The target is a DUF2383 domain-containing protein from Alphaproteobacteria.

Target sequence: MDKAMALAHLALAERHIARGYEHLASQTRIVANLENAGHDTAMAQSLLETFRDIQRIHLADRDRIKRELAAFPGHS

Starting antibody Fv, with heavy chain (HC) and light chain (LC) each numbered sequentially: VH: QVQLVESGGGVVQPGRSLRLSCAASGFTFSGATMHWVRQAPGKGLEWVAVIRYNGSEEYSVDSVKGRFTISRDNSKNTLFLQMNSLRAEDTAVYYCAKQSFTSNAAIILSVWGQGTTVTVSS VL: QSVLTQPPSVSAAPGQKVTISCSGSSSIIGGRLMSWYQQLPGTAPKLLIYDDSKRPSGIPDRFSGSKSGTSTTLGITGLQTGDEADYYCGTGDIVTSAWVFGGGTKLTVL

Here is the predicted structure of the unmutated complex.
Amino acid sequence: MDKAMALAHLALAERHIARGYEHLASQTRIVANLENAGHDTAMAQSLLETFRDIQRIHLADRDRIKRELAAFPGHS
Amino acid sequence: QVQLVESGGGVVQPGRSLRLSCAASGFTFSGATMHWVRQAPGKGLEWVAVIRYNGSEEYSVDSVKGRFTISRDNSKNTLFLQMNSLRAEDTAVYYCAKQSFTSNAAIILSVWGQGTTVTVSS
Amino acid sequence: QSVLTQPPSVSAAPGQKVTISCSGSSSIIGGRLMSWYQQLPGTAPKLLIYDDSKRPSGIPDRFSGSKSGTSTTLGITGLQTGDEADYYCGTGDIVTSAWVFGGGTKLTVL
């Protein structure tokens, strides 16, 4: 992978991370609202766990791309 | 009333084990992610471990990995901390804390127990 | 060292104002909502401020929180002797729930 392609992949990974935090925020609000209303939160929290799992994948992908970018020759 | 009560603390020699318990009441325990937080004498708060509401995942501070295990029994509304290979630096008051979510997508430690004291001394 | 830095102590007279700072990296302070915890002598901590600046029910409005750049600040006005306590900033990762506290600040009311 050349450096320009790695930079493009980093930008895409950052967009996925931003969208993932938006999903986490929306789902966290749903859980908080159910708690405050005294309702069962199990299904809403199960979906929150799914969003957490997806976000871990996006964060790991960005971290991998950053390590690849740091390995390019002539960079210090 | 929402209440957390820790127990199981005591004085033990280095290398020994203790199991702490935290009894919960006044809320749906099986819906709450739970934490252990400790405080060495004269020192600040140090987060120790967290376990998800359903027990599916757990995380801990590096200094206790491999030695401490957080667990829960939702049928008994009880949180546990199994502490093995205890060291003098583990001497502290241990608190359990209930996590809550805010409507702005943050997490907070909303309810705390009174703490139980662990002393590791030869 | 904690990744969140607080002054070890602050002091002021009854009726006066004090601020307690909490500083850290831009990824923590600038990227997360912060909470503050009060620990009265011999007692467990309790939640004092959440979402950077909001107060739980029962916390008087003389307690305030704010954030600017890589620093968050707890403000206390109209100091009372009963405000003598240790104060901690803290935050957790919404993905892992791993938590961090500042080193704590002892407030003395002289």
């Amino acid at each position: 992978m050349d450096k320009a392609m790695a930079l493009a992949h980093l930008a895409l990974a950052e967009r996925h991370i931003a969208r993932g935090y938006e999903h986490l925020a929306s789902q966290t609000r749903i859980v908080a609202n159910l708690e405050n209303a005294g309702h069962d939160t199990a299904m809403a929290q199960s979906l929150l766990e799914t969003f957490r799992d997806i976000q871990r994948i996006h964060l790991a992908d960005r971290d991998r791309i950053k390590r690849e970018l740091a390995a390019f020759p002539g960079h210090s | 009333q929402v209440q957390l009560v820790e127990s199981g603390g005591g004085v033990v020699q280095p290398g020994r084990s203790l199991r702490l318990s935290c009894a919960a009441s006044g809320f749906t325990f099986s819906g709450a992610t739970m934490h252990w937080v400790r405080q060495a004498p004269g020192k600040g708060l140090e987060w120790v471990a967290v376990i998800r509401y359903n027990g599916s995942e757990e995380y801990s501070v590096d200094s206790v990995k491999g030695r401490f295990t957080i667990s829960r029994d939702n049928s008994k509304n009880t949180l546990f901390l199994q502490m093995n290979s205890l060291r003098a630096e583990d001497t502290a008051v241990y608190y359990c804390a209930k996590q809550s979510f805010t409507s702005n997508a943050a997490i907070i430690l909303s309810v705390w127990g009174q703490g139980t004291t662990v002393t590791v001394s030869s | 060292q904690s990744v969140l830095t607080q002054p070890p102590s602050v002091s002021a007279a009854p009726g006066q104002k004090v601020t307690i700072s909490c500083s850290g990296s831009s990824s923590i302070i600038g990227g997360r909502l912060m909470s503050w915890y009060q620990q009265l002598p011999g007692t467990a901590p309790k939640l004092l401020i959440y979402d950077d600046s909001k107060r739980p029910s029962g916390i008087p409005d003389r307690f305030s929180g704010s954030k600017s750049g890589t620093s968050t600040t707890l403000g206390i006005t109209g100091l009372q002797t009963g405000d003598e306590a240790d104060y901690y900033c803290g935050t957790g990762d919404i993905v892992t729930s791993a938590w961090v506290f500042g080193g704590g600040t002892k407030l003395t009311v002289l």

Every structure and outcome here is a computed prediction, and nothing has been measured in a lab.

## Trial 1: HC R52F and LC I94V

HC R52 in CDR-H2 lies against target E49 and R52, forming a salt bridge with E49. LC I94 in CDR-L3 touches target Y21 and makes a backbone hydrogen bond to target R52. Together, the mutations lower predicted binding, so the starting design remains the template, the best design so far.

LC V94 keeps the isoleucine's contacts, while HC F52 keeps the packing and sheds the repulsion from target R52 and R56 but loses the salt bridge. That loss may explain the drop, though neither mutation is tested alone.

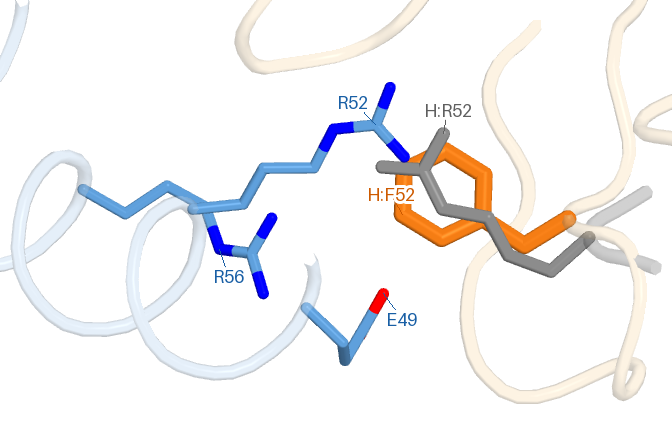
HC R52F is shown with the old side chain gray, the new one orange, and target E49, R52 and R56 blue. Dashes in these pictures mark polar contacts in a single prediction; the text goes by what most predictions agree on, which may be fewer bonds.

## Trial 2: HC S103T

HC S103 in CDR-H3 makes a backbone hydrogen bond to target R29. With threonine here, predicted binding goes up, and the variant becomes the template.

HC T103 loses that bond and only grazes target R29, A32, N33 and N36, so the contacts do not explain the gain.

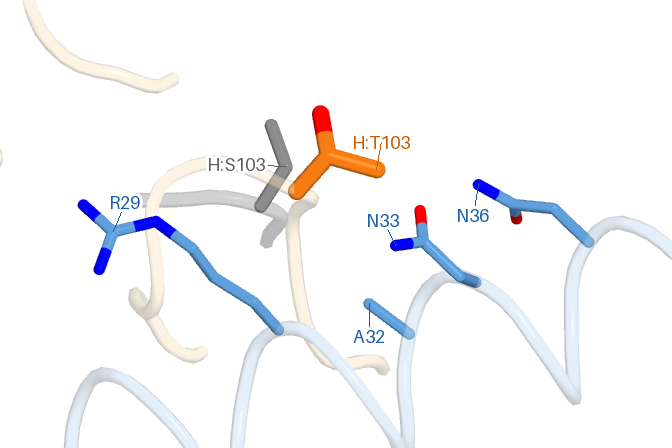
HC S103T is shown with target R29, A32, N33 and N36.

## Trial 3: HC Y53N and F101L

HC Y53 in CDR-H2 rests on target Q45 and E49, and HC F101 in CDR-H3 covers target T28, V31, A32 and L48. When both mutations are introduced, modelled binding weakens, and the template stands.

HC N53 trades its packing for a hydrogen bond to target Q45, and HC L101 reaches only T28 and V31. Losing two aromatic surfaces probably outweighs a new salt bridge from HC R52 to target D53.

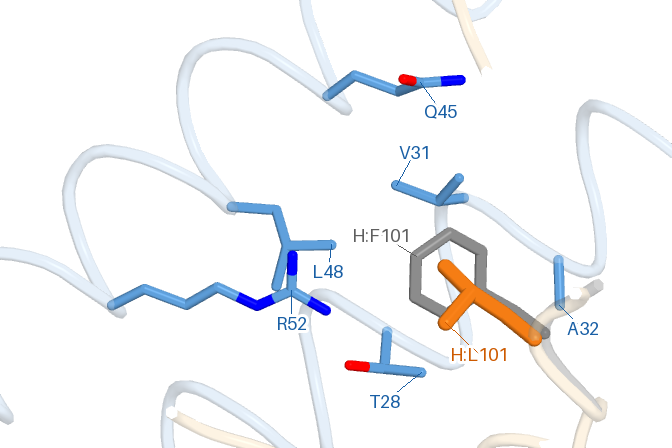
HC F101L is shown with target T28, V31, A32 and L48.

## Trial 4: HC N104Q and A106G

In CDR-H3, HC N104 brushes target R29 and HC A106 brushes target T28. If both mutations are made, binding is expected to be better, so both are carried forward.

The new residues remain just as peripheral. Elsewhere, LC V95 gains a backbone hydrogen bond to target R52, and HC Y53 loses contact with target E49. The loop may settle differently, but neither mutation can take sole credit.

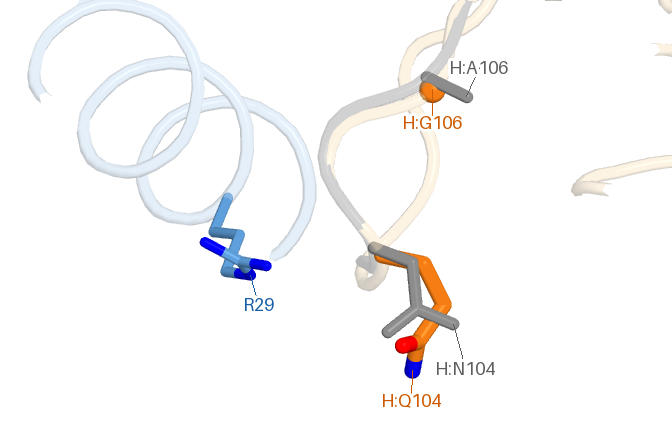
HC N104Q and A106G are shown with target R29.

## Trial 5: HC A105I

HC A105 in CDR-H3 sits against target A25, T28 and R29. When the mutation is applied, binding is predicted to weaken sharply, and alanine stays.

The variant has no reliable modelled placement, so its contacts cannot be read. A bulky, branched side chain may not fit so close to the helix.

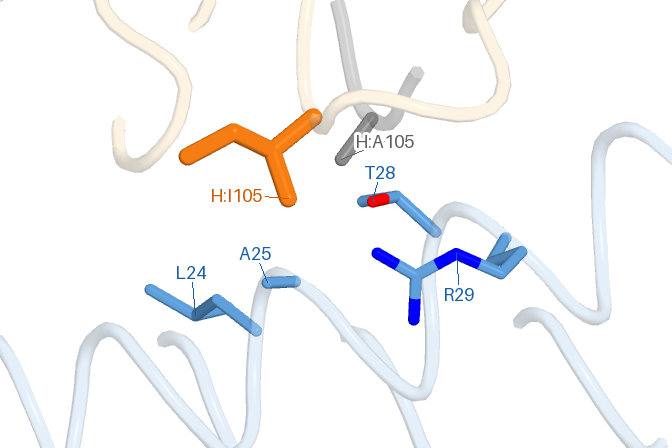
HC A105I is shown with target L24, A25, T28 and R29.

## Trial 6: HC G31F

HC G31 in CDR-H1 makes a backbone hydrogen bond to target Q45. The variant is predicted to engage the target about as strongly as the template does, and is not kept.

HC F31 retains the bond and adds contact with target D40, while LC V95 loses its bond to target R52. The HC 31 backbone seems to matter more than its side chain.

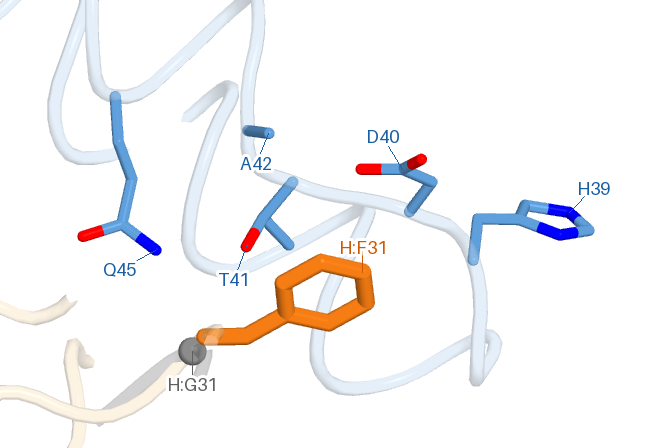
HC G31F is shown with target D40, A42 and Q45.

## Trial 7: HC E57K

HC E57 in CDR-H2 forms a salt bridge with target R56 but lies near the acidic E49 and D53. Predicted affinity rises with the charge reversal, which joins the template.

HC K57 forms salt bridges with both target acids. Turning two repulsions into attractions probably outweighs the new repulsion from target R56 and the loss of hydrogen bonds from HC Y59 and LC V95.

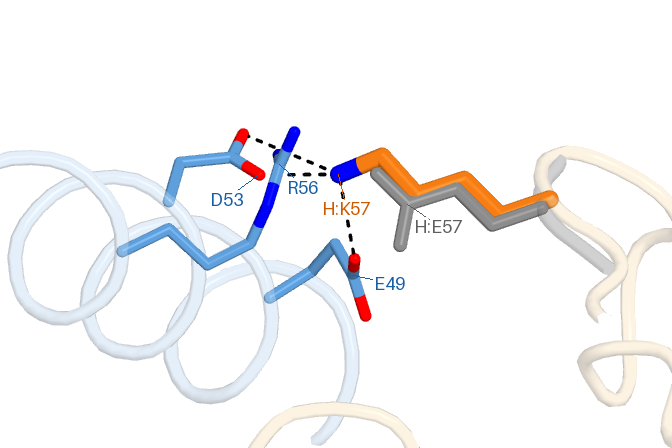
HC E57K is shown with target E49, D53 and R56.

## Trial 8: HC R52Q and Y53V

HC R52 pairs with target E49, while HC Y53 now hydrogen-bonds to the backbone of target A42 and rests on Q45. Predicted binding falls steeply, and both mutations are dropped.

HC Q52 only skims target E49 and R52, HC V53 keeps just the Q45 contact, and HC K57 loses its bridge to E49. Reduced packing and the loss of both charged partners of E49 are plausible causes.

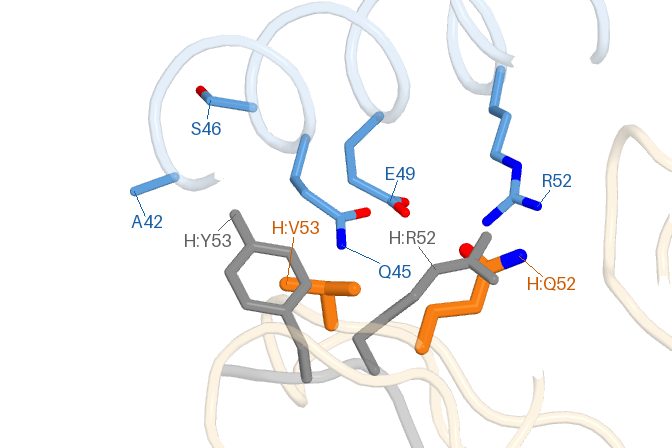
HC R52Q and Y53V are shown with target A42, Q45, E49 and R52.

## Trial 9: HC F101A

The HC F101 ring spans target T28, V31, A32 and L48. When alanine replaces it, modelled binding is greatly weakened, and the template is unchanged.

HC A101 reaches only target A32, and the bridge from HC K57 to target E49 disappears. This single mutation suggests that the largely nonpolar patch needs a big hydrophobic side chain to cover it.

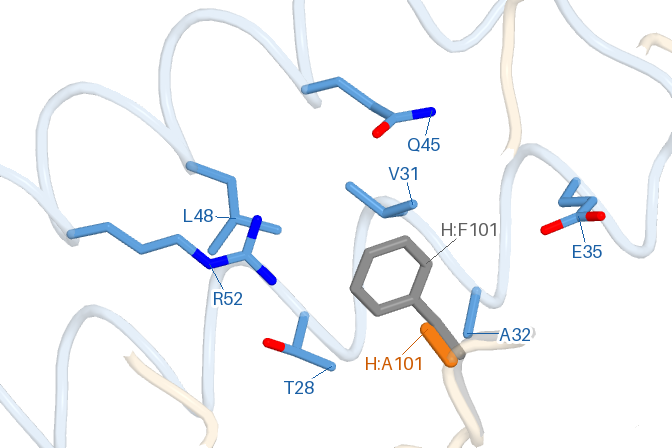
HC F101A is shown with target T28, V31, A32 and L48.

## Trial 10: HC F101H and T102L

HC F101 covers that same patch, while its neighbour T102 lightly touches target T28, R29 and A32. If both are mutated, binding is expected to be far poorer, so neither change is kept.

HC H101 holds only target V31 and A32, HC L102 makes no consistent contact, and HC A105 slips off target T28. A smaller, more polar ring probably suits the patch poorly, although the leucine may share the blame.

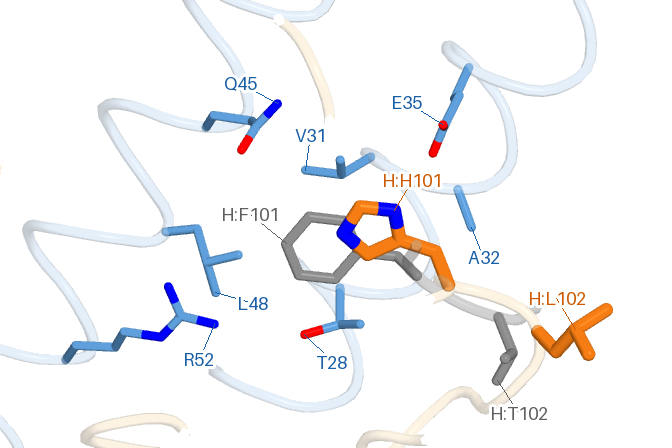
HC F101H and T102L are shown with target T28, V31, A32 and L48.

## Trial 11: HC Y53M and A105S

HC Y53 contacts target A42 and Q45, and HC A105 sits on target A25 and T28. With these mutations applied, the interaction is predicted to weaken, and the template stands.

HC S105 hydrogen-bonds to target R29 and the A25 backbone but leaves T28, which LC I94 now touches. HC M53 loses the bond to target A42, HC K57 its bridge to E49, and HC F101 its contact with A32. The added hydrogen bonds apparently do not repay these losses.

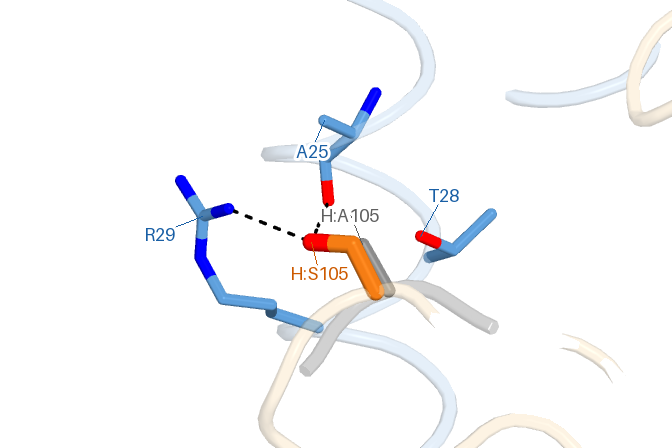
HC A105S is shown with target A25, T28 and R29.

## Trial 12: LC I94T

LC I94 lies against target Y21 and makes a backbone hydrogen bond to target R52. Predicted affinity is far lower with threonine, so isoleucine stays.

LC T94 loses both contacts and merely grazes target L47, while LC V95 comes off target R56. Valine, similar in shape to threonine, keeps the original contacts in trial 1, which points to polarity as the problem.

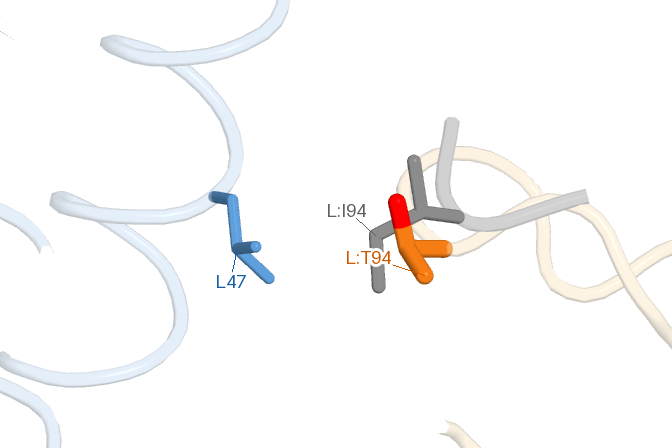
LC I94T is shown with target L47, with the old binder laid onto the new pose.

## Trial 13: HC A105Q

The methyl group of HC A105 sits by target A25 and T28. With glutamine, predicted binding goes down, and the mutation is set aside.

HC Q105 touches both residues and adds target R29, so lost contacts do not explain the drop. As with isoleucine, crowding is a possible cause.

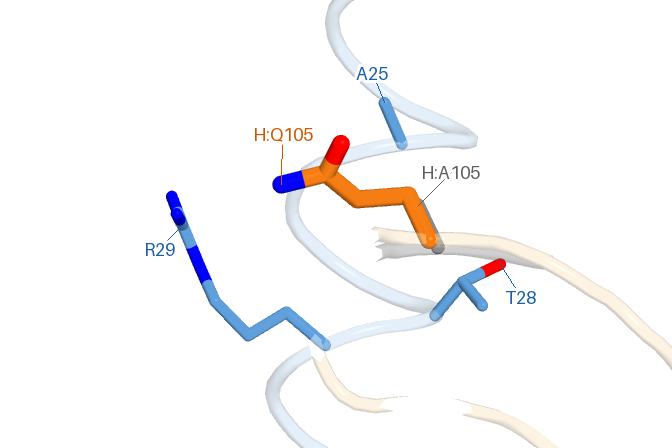
HC A105Q is shown with target A25, T28 and R29.

## Trial 14: HC R52Y and Y53W

HC R52 meets target E49 and R52, and HC Y53 meets target A42 and Q45. The variant is predicted to bind about as strongly as the template, which is retained.

The new rings lie against the same residues, without the arginine's salt bridge and repulsion or the hydrogen bond to target A42. New hydrogen bonds link HC S56 to target E49 and LC S97 to target R52, and LC I94 reaches target T28. Gains and losses appear to balance.

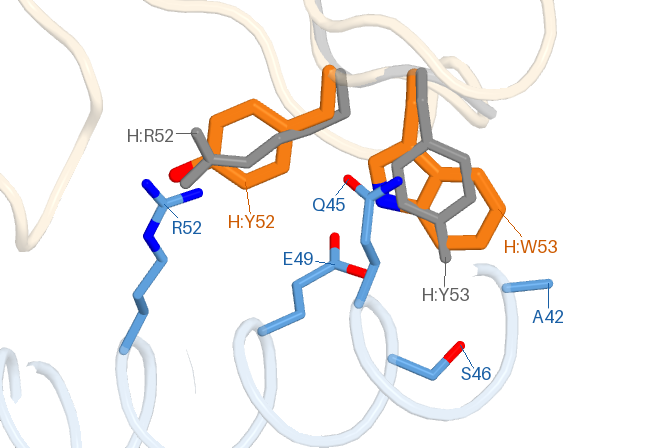
HC R52Y and Y53W are shown with target A42, Q45, E49 and R52.

## Trial 15: LC V95G

LC V95 in CDR-L3 leans on target Q55 and R56. When glycine is introduced, modelled binding is severely weakened, and valine stays.

No dependable bound arrangement emerges. Removing the side chain probably costs packing and may loosen the loop.

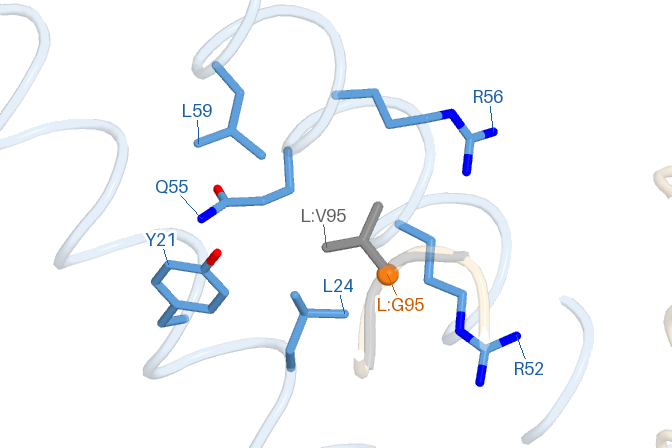
LC V95G is shown with target R52, Q55 and R56.

## What the predictions favor

The best design is the template from trial 7. It carries HC E57K, S103T, N104Q and A106G, and is predicted to bind far better than the start.

Final sequence: VH: QVQLVESGGGVVQPGRSLRLSCAASGFTFSGATMHWVRQAPGKGLEWVAVIRYNGSKEYSVDSVKGRFTISRDNSKNTLFLQMNSLRAEDTAVYYCAKQSFTTQAGIILSVWGQGTTVTVSS VL: QSVLTQPPSVSAAPGQKVTISCSGSSSIIGGRLMSWYQQLPGTAPKLLIYDDSKRPSGIPDRFSGSKSGTSTTLGITGLQTGDEADYYCGTGDIVTSAWVFGGGTKLTVL

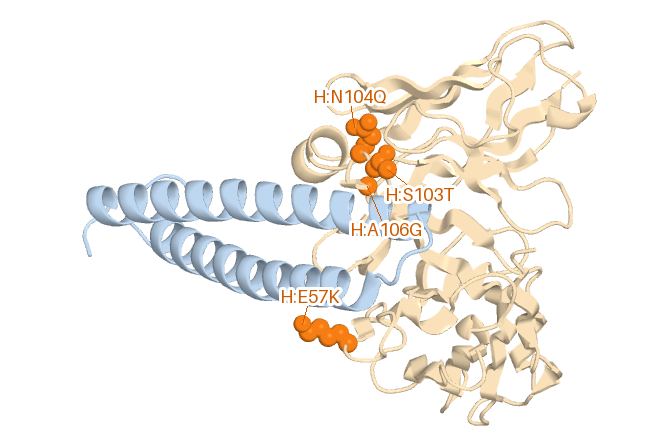
The final complex is shown with the target pale blue, the binder pale orange, and side chains that differ from the start as orange spheres.

The predictions favor a hydrophobic hold on the target's helices: phenylalanine at HC 101 over target T28, V31, A32 and L48, isoleucine at LC 94 against target Y21, and valine at LC 95 against target Q55 and R56. At HC 105, small alanine fares best among the residues tried. Around it, HC T103 and the Q104/G106 pair are favored despite little direct contact.

In CDR-H2, they favor lysine at HC 57, facing target E49 and D53, and large side chains at HC 52 and 53, either arginine with tyrosine or tyrosine with tryptophan. HC 31 bonds through its backbone and accepts glycine or phenylalanine.

They argue against shrinking the hydrophobic anchors or making them polar, enlarging HC 105, trimming HC 52 and 53 together, or placing an acid at HC 57.